# Fitting a nanobody to a copper-exporting ATPase

A histidine stands between two cysteines at the start of a helix in the target, a sequence from the putative copper-exporting P-type ATPase A of Methanosarcinaceae. The binder is a 124-residue nanobody, numbered sequentially along its chain rather than by an antibody scheme. Every structure here, and every verdict on whether binding rises, falls or holds, is computed rather than measured.

Target: MTQEIININGMMCGHCQATVEKAIKAVKGVKNVKVDLEKKQAAVEYDDAATDMSKIKKAVTDAGYEVVV

Starting nanobody: QVQLQESGGGLVQAGGSLRLSCAASGRTSSINVMGWFRQAPGKEREFVATVAVSDGDIVYADFVKGRFTLSRDNAKNMVYLQMNSLKPEDTAVYYCGALVYNPSARPPRNTFYWGQGTQVTVSS

In silico complex, binder last:
């Protein structure tokens, strides 16, 4: 299990948080996700044999939010 | 594409109440989330309360603690914020915000549209 933090712009309300959590959770191999609106971050736990950060970051951008490098 | 106009702000004593109104116009069918945000001097704009248009789900910021109630009039594209038990810490410019999601954009985009803001001042 790999744990990583994604910095995300554009999450301004509880509905934004819920949308990003749902999008990341839907990626096969993601075990857990928690969005922190104040830190503008998503904490993600995933199986690196099943997925990778590129796919998880794509799920965020497909949901309409900006991943910060 | 979406225009927002707030009203109802003003000066009130601590413990008092105000009711804010926001009228949406333009391409209002594209609004996904609508609600209220606030910004005090020197601080970042913070979420107060929002409603999802699709199912009417409402989320409040933790600091609201039951003091504010969001409501929506779908027929008039209006949202309201009933603010009770106001504290000096609630002093801020209150903005109506609307979130429009464009899944066909590349990359897909969420865009917030904002009103001009309405001042709420709570005196001690």
């Amino acid at each position: 299990m790999t744990q990583e933090i994604i910095n995300i712009n554009g999450m301004m309300c509880g509905h934004c948080q819920a949308t990003v959590e749902k999008a990341i959770k839907a990626v096969k191999g993601v075990k857990n996700v928690k969005v922190d609106l104040e830190k503008k971050q998503a904490a993600v736990e995933y199986d690196d044999a099943a997925t990778d950060m590129s796919k998880i970051k794509k799920a965020v951008t497909d949901a309409g939010y900006e991943v910060v490098v | 594409q979406v225009q927002l106009q707030e009203s109802g702000g003003g000066l009130v004593q601590a413990g008092g109440s105000l009711r804010l109104s926001c009228a949406a116009s333009g391409r209002t069918s594209s609004i996904n989330v609508m609600g209220w945000f606030r910004q005090a001097p020197g601080k970042e704009r913070e979420f107060v309360a929002t409603v999802a248009v699709s199912d009417g789900d409402i989320v409040y910021a933790d600091f609201v603690k039951g003091r504010f109630t969001l409501s929506r009039d779908n027929a008039k594209n209006m949202v309201y914020l009933q603010m009770n038990s106001l504290k000096p810490e609630d002093t801020a410019v209150y903005y109506c915000g609307a979130l429009v999601y464009n899944p066909s954009a590349r990359p897909p985009r969420n865009t917030f549209y904002w009103g001009q803001g309405t001042q709420v001042t709570v005196s001690s």

The target offers a central patch running from Met12 to Cys16, including that histidine, His15, and a neighboring stretch from Asp62 to Tyr65. The nanobody meets the first with its framework and all three CDR loops, and the second with CDR3. Each mutant is made from the running best and compared with it. Mutated residues always belong to the nanobody.

## 1. Positions 50, 57 and 109

What follows from Thr50 to Ala, Asp57 to Glu and Arg109 to Pro together? In CDR2, Thr50 rests against the target's Cys13, and both it and Asp57 hydrogen-bond to His15. Arg109, in CDR3, grazes the target's Gly64.

The mutant ranks far lower, and no reliable binding mode emerges. Alanine lacks a hydroxyl, glutamate moves the carboxylate outward and proline restricts the loop. Any of these could be responsible.

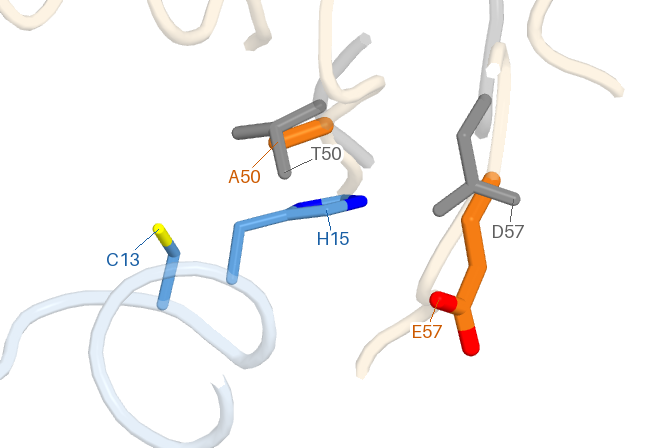
Thr50 to Ala and Asp57 to Glu near Cys13 and His15, with old side chains gray, new ones orange and target residues blue. The close-ups each come from a single predicted structure, whose polar contacts are dashed; the text counts only contacts that most of the models share.

## 2. Position 110

Asn110 in CDR3 hydrogen-bonds to the backbone of the target's Ala63 and Gly64 and lies against Gly64 and Tyr65. What does Asn110 to Ile do?

It is predicted to stabilize the complex and becomes the running best. Isoleucine gives up the side-chain hydrogen bonds but keeps a backbone-to-backbone bond with Gly64. It covers Gly10 as well as Gly64 and Tyr65, while framework Phe47 gains contact with the target's Leu37. Nonpolar packing seems worth more here than the amide's bonds, for which water competes.

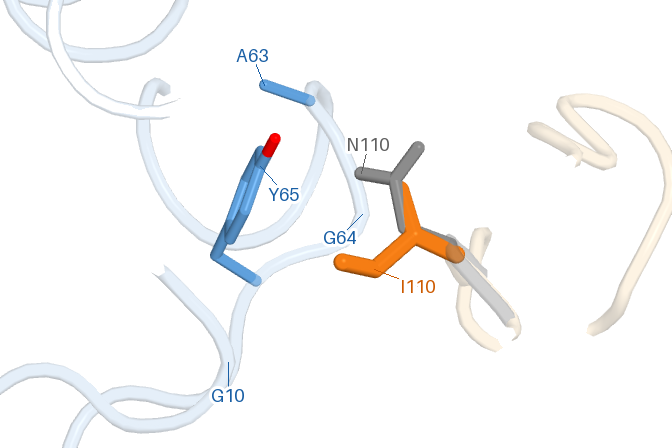
Asn110 to Ile beside the target's Gly10, Ala63, Gly64 and Tyr65.

## 3. Position 112

How does Phe112 to Ser fare, given that this CDR3 ring presses on the target's Met12 and Cys16?

Predicted binding is greatly reduced, with no dependable placement of the nanobody. Sulfur-containing side chains pack well against aromatic rings, and a small polar serine probably leaves them uncovered.

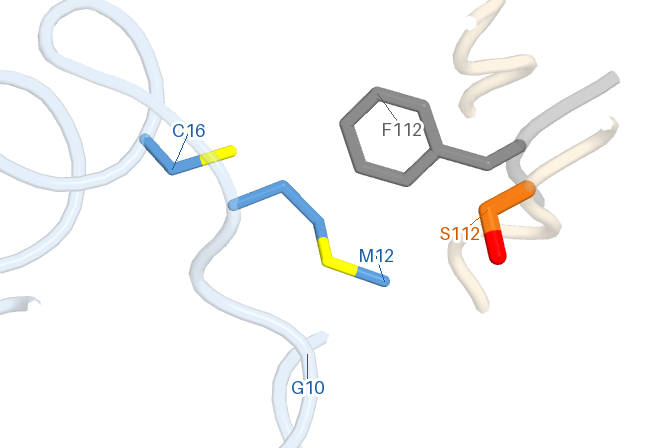
Phe112 to Ser with the target's Gly10, Met12 and Cys16.

## 4. Positions 52, 101 and 108

What happens with Ala52 to Gln, Tyr101 to Phe and Pro108 to Asn? Ala52 in CDR2 touches the target's His15. In CDR3, Tyr101 lies on Ala63 and Gly64 and hydrogen-bonds to the backbone of Asp62, against which Pro108 sits.

The combination ranks lower. Gln52 still meets His15, but Phe101 only brushes Ala63 and Gly64. Asn108 bonds to the backbone of the target's Glu66, the nanobody's Arg109 bonds to that of Thr61 and Asp62, and Ile110 loses its backbone link to Gly64. CDR3 appears to have shifted, and its new bonds evidently do not compensate.

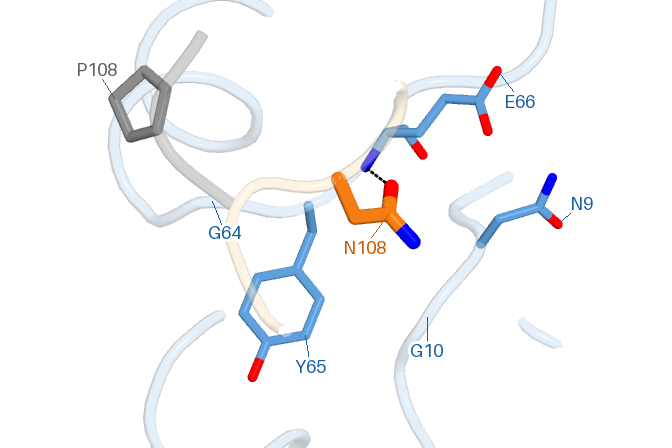
Pro108 to Asn near the target's Asn9, Gly10, Gly64, Tyr65 and Glu66, with the earlier nanobody superimposed on the new pose.

## 5. Position 112

Phe112 covers the target's Met12 and Cys16. What is the effect of Phe112 to Thr?

This mutation is predicted to destabilize the complex severely, leaving its geometry uncertain. Threonine has one more methyl group than serine but is presumably still too short to stand in for a ring.

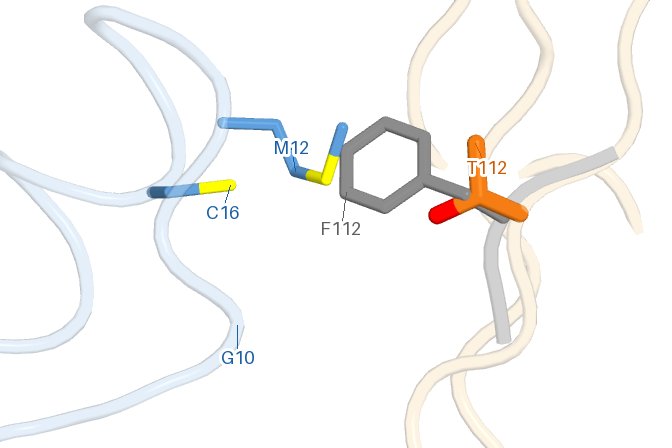
Phe112 to Thr facing the target's Gly10, Met12 and Cys16.

## 6. Positions 33, 57 and 108

Val33 in CDR1 touches the target's His15, Asp57 hydrogen-bonds to it, and Pro108 contacts Asp62. Where do Val33 to Leu, Asp57 to Tyr and Pro108 to Thr leave the design?

It ranks far lower and has no convincing docked structure. The larger side chains might crowd His15, or the loop might suffer without proline. This mutant cannot separate those explanations.

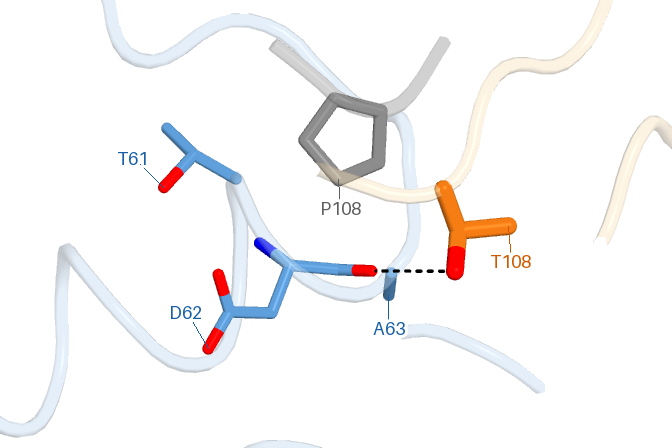
Pro108 to Thr alongside the target's Thr61, Asp62 and Ala63.

## 7. Position 108

What does Pro108 to Thr do alone, at the contact with the target's Asp62?

Predicted binding again drops sharply, without a trustworthy pose. This mutation is enough to account for the previous result, so Leu33 and Tyr57 remain unjudged. Proline limits backbone rotation and may hold CDR3 in a shape that fits the target.

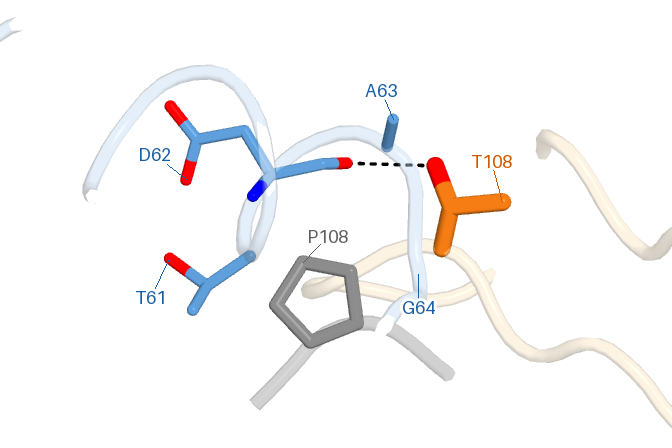
Pro108 to Thr with the target's Thr61, Asp62, Ala63 and Gly64.

## 8. Position 101

Tyr101 bonds to the backbone of the target's Asp62 and covers Ala63 and Gly64. What comes of Tyr101 to Val?

The mutant falls far below the running best in rank. Valine makes no lasting contact with the target, and Ile110 loses its backbone bond to Gly64. The ring probably both spans the gap and supports the surrounding loop.

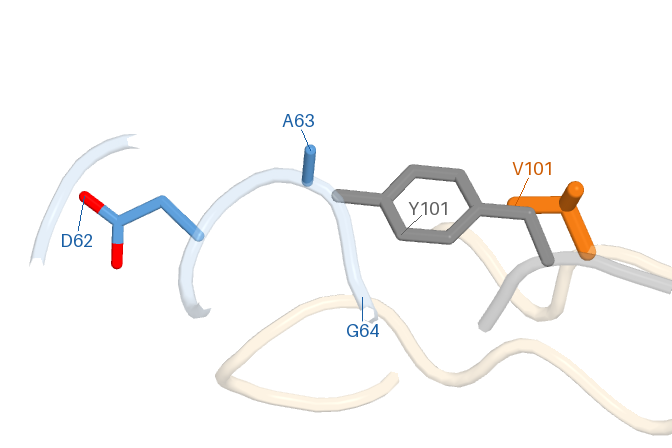
Tyr101 to Val opposite the target's Asp62, Ala63 and Gly64.

## 9. Positions 52, 101 and 112

How do Ala52 to Gln, Tyr101 to Phe and Phe112 to Trp perform together? The original residues contact the target at His15, at Asp62 through Gly64, and at Met12 and Cys16, respectively.

Predicted binding is improved, and all three mutations pass into the running best. Gln52 stays against His15, and Phe101 covers Ala63 and Gly64 without the hydroxyl's bond. Trp112 reaches Cys13 in addition to Met12 and Cys16, and its ring NH bonds to the backbone of Gly10.

Tryptophan is a plausible source of the gain, though it is not isolated here. Gln52 and Phe101 also appear in mutant 4, so their value depends on what accompanies them or is outweighed by it.

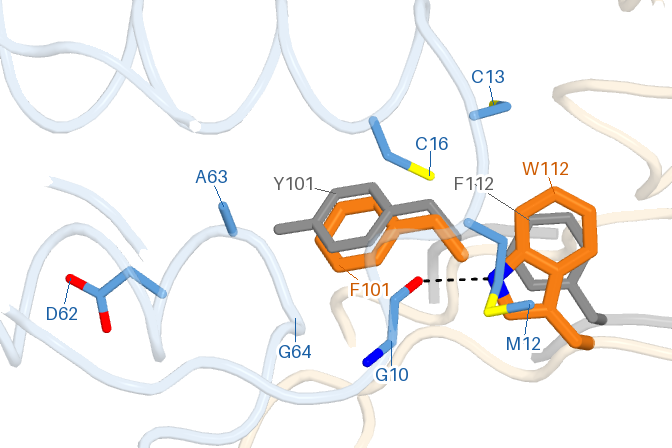
Phe112 to Trp and Tyr101 to Phe with the target's Gly10, Met12, Cys13, Cys16 and Asp62 to Gly64.

## 10. Position 54

Ser54 in CDR2 has no persistent contact with the target. Does Ser54 to Ala matter?

Predicted binding is essentially unchanged, and serine stays. Alanine does not engage the target either, so the hydroxyl seems to contribute little.

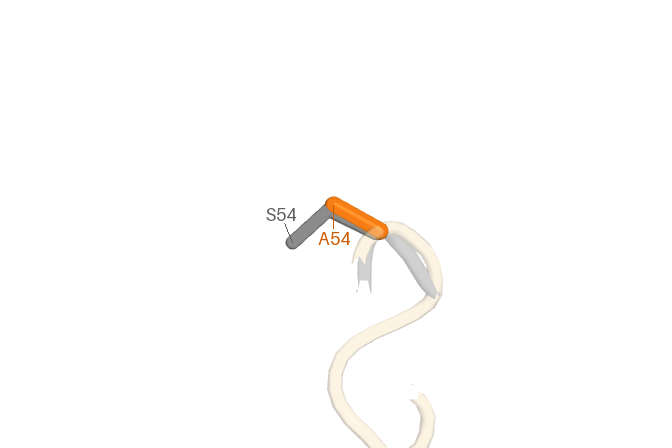
Ser54 to Ala, with no target residue near enough to draw.

## 11. Position 99

Leu99 in CDR3 lightly touches the target's Cys16 and Tyr65. What does Leu99 to Tyr bring?

It is predicted to destabilize the complex substantially. Tyrosine does pack against Cys16, but Ile110 loses contact with Gly10. The bulkier side chain may gain its own contact by displacing its neighbors.

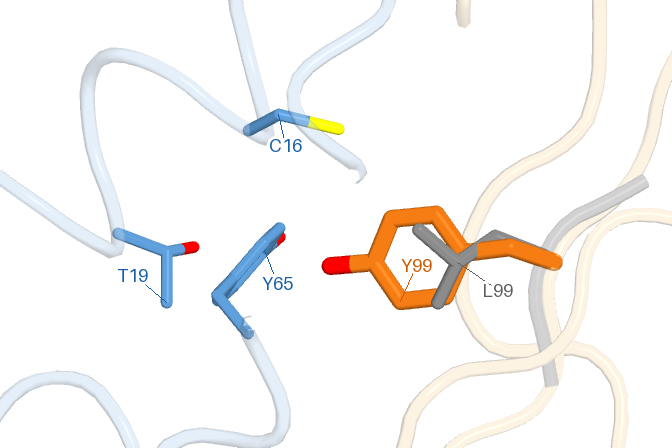
Leu99 to Tyr near the target's Cys16, Thr19 and Tyr65.

## 12. Position 59

What is the result of Val59 to Lys, where CDR2 leans on the target's His15?

The mutant ranks higher, so Lys59 joins the running best. Lysine keeps the His15 contact and extends to Gly14. No salt bridge appears, which suggests that the benefit comes from its long hydrocarbon stem lying along the start of the helix.

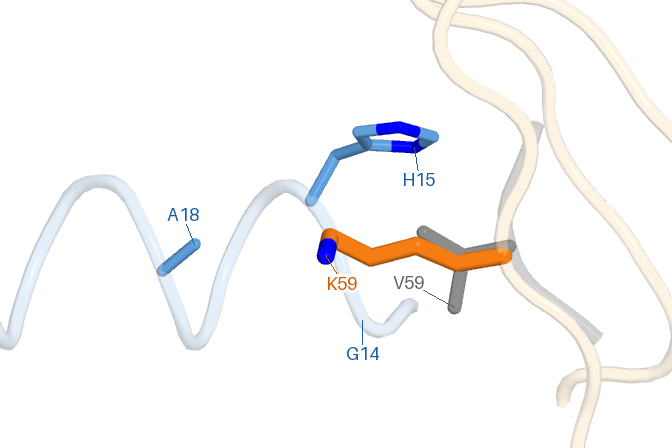
Val59 to Lys beside the target's Gly14, His15 and Ala18.

## 13. Position 110

Ile110 packs against the target's Gly10, Gly64 and Tyr65 and shares a backbone bond with Gly64. How does Ile110 to Arg compare?

Predicted binding is reduced. Arginine bonds to the backbone of Ala63 and still touches Gly64 and Tyr65, but the Gly10 contact and the Gly64 bond disappear. Phe101 also leaves Gly64, and Trp112 loses its bond to Gly10. As with asparagine, a polar side chain seems to suit this spot less well than a compact nonpolar one.

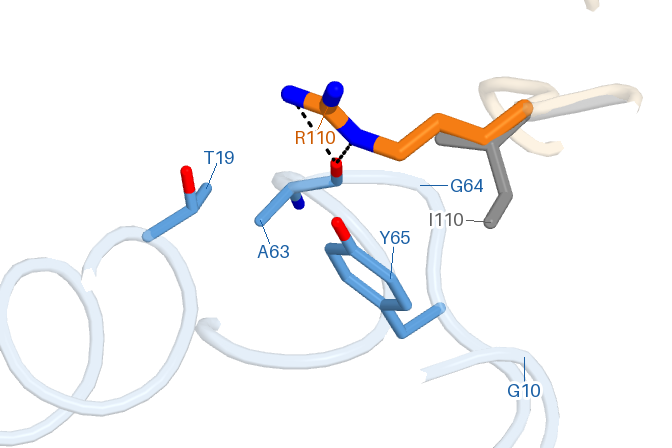
Ile110 to Arg among the target's Gly10, Thr19, Ala63, Gly64 and Tyr65.

## 14. Positions 50, 99 and 112

What if Thr50 to Ser, Leu99 to Ser and Trp112 to Leu are combined? Thr50 meets the target's Cys13 and His15, and Leu99 skims Cys16 and Tyr65. Trp112 covers Met12, Cys13 and Cys16 while bonding to Gly10.

The design ranks much lower, and its position on the target cannot be assigned with confidence. Each mutation removes bulk near the cysteines, so lost packing is a likely cause, though the blame cannot be divided.

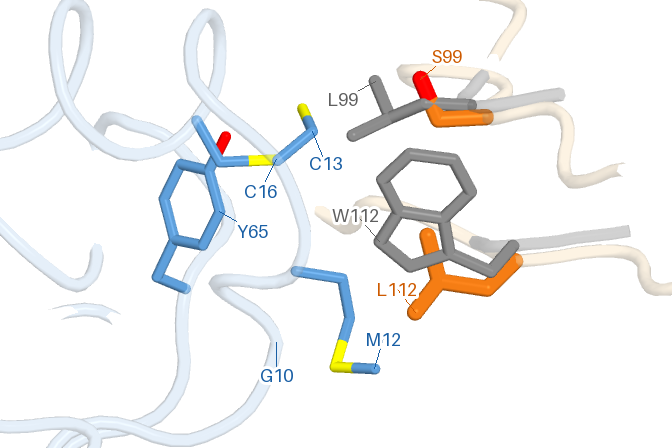
Trp112 to Leu and Leu99 to Ser with the target's Gly10, Met12, Cys13, Cys16 and Tyr65.

## 15. Position 112

Trp112 combines a bond to the target's Gly10 with packing on Met12, Cys13 and Cys16. What does Trp112 to His yield?

The mutation is predicted to destabilize the complex. Histidine preserves the Gly10 bond and the Met12 contact but reaches neither cysteine. The broad ring surface therefore appears to matter in addition to the hydrogen bond.

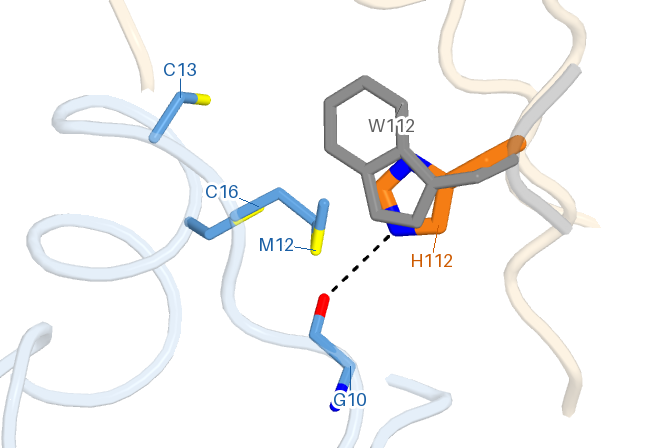
Trp112 to His against the target's Gly10, Met12, Cys13 and Cys16.

## 16. Position 112

How does Trp112 to Leu fare alone, replacing the ring that spans the target's Gly10, Met12 and both cysteines?

Predicted binding is greatly reduced. Leucine makes only a glancing contact with Met12, and Ile110 comes away from Gly10. Being hydrophobic is apparently insufficient without a flat, extended shape. This mutation could by itself explain much of the drop in mutant 14.

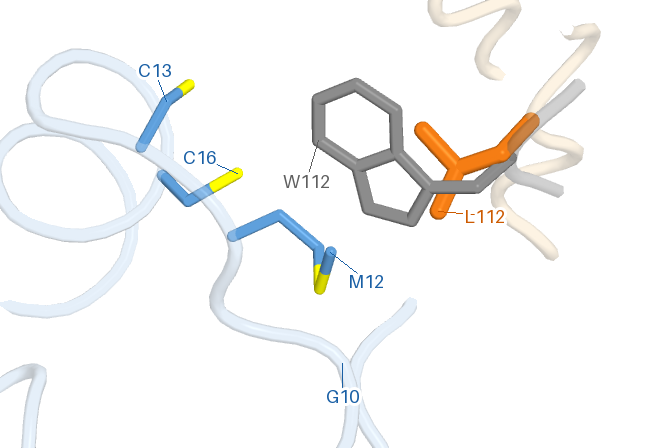
Trp112 to Leu next to the target's Gly10, Met12, Cys13 and Cys16.

## 17. Positions 33, 101 and 112

Val33 touches the target's His15, Phe101 covers Ala63 and Gly64, and Trp112 engages Gly10, Met12 and the cysteines. What follows from Val33 to Ile, Phe101 to Arg and Trp112 to Phe?

This mutant ranks far lower. Ile33 retains His15, while Arg101 bonds to the backbone of Asp62 and Ala63 and packs only on Ala63. Phe112 holds Met12 and Cys16 but lacks the Cys13 contact and Gly10 bond, and Ile110 also loses Gly10. Added polar bonds again seem not to offset lost packing, although no single mutation can be blamed.

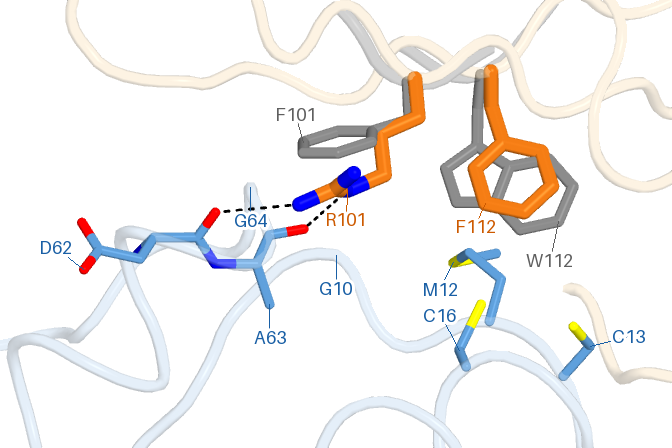
Trp112 to Phe and Phe101 to Arg with the target's Gly10, Met12, Cys13, Cys16 and Asp62 to Gly64.

## 18. Position 112

What happens with Trp112 to Asn, where tryptophan donates a hydrogen bond to the target's Gly10 and shields Met12, Cys13 and Cys16?

The complex is predicted to be strongly destabilized. Asparagine scarcely reaches Met12 and makes no bond to Gly10, and Ile110 loses its Gly10 contact too. The amide is a capable donor but is probably too short for this gap.

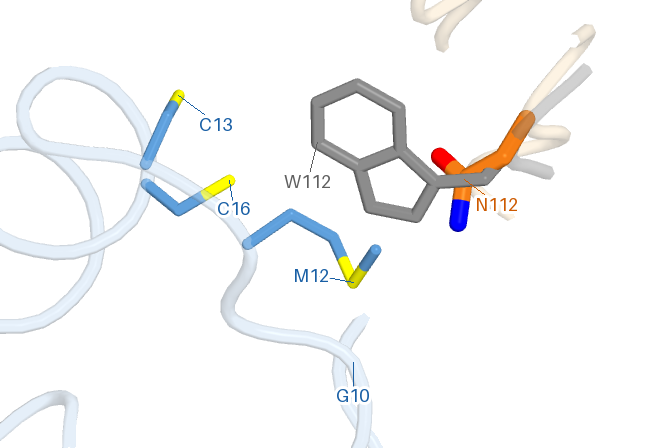
Trp112 to Asn with the target's Gly10, Met12, Cys13 and Cys16.

## What this target wants

The best design overall is mutant 12, carrying Ala52 to Gln, Val59 to Lys, Tyr101 to Phe, Asn110 to Ile and Phe112 to Trp. It ranks far higher than the starting nanobody, though its predicted interface is only moderately confident.

Final nanobody: QVQLQESGGGLVQAGGSLRLSCAASGRTSSINVMGWFRQAPGKEREFVATVQVSDGDIKYADFVKGRFTLSRDNAKNMVYLQMNSLKPEDTAVYYCGALVFNPSARPPRITWYWGQGTQVTVSS

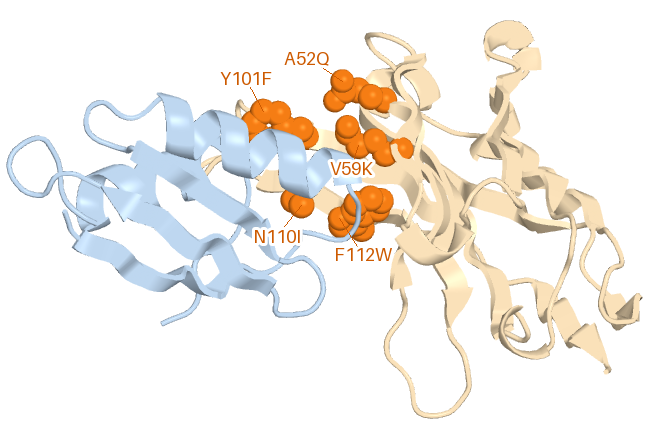
The final complex, with the target pale blue, the nanobody pale orange and side chains that differ from the start as orange spheres.

The predictions favor a large aromatic at nanobody position 112, with tryptophan covering the target's Met12, Cys13 and Cys16 and bonding to Gly10. Along the target's Asp62 to Tyr65, they favor an aromatic at 101, proline at 108 and a branched nonpolar residue at 110 that preserves the backbone bond to Gly64.

Around the target's His15, the long side chain of Lys59 is favored, alongside Val33, Gln52 and the hydrogen-bonding Thr50 and Asp57, none of these four having been varied alone. The untested framework also contributes: Phe37, Phe47 and Trp114 pack around the target's Met12 to Gly14, and Glu44 forms a salt bridge with its Lys40.

The predictions argue against small or nonaromatic residues at 112, shortening 101 to valine, replacing Pro108 and enlarging Leu99 to tyrosine. Above all, they disfavor trading close packing in CDR3 for extra side-chain hydrogen bonds.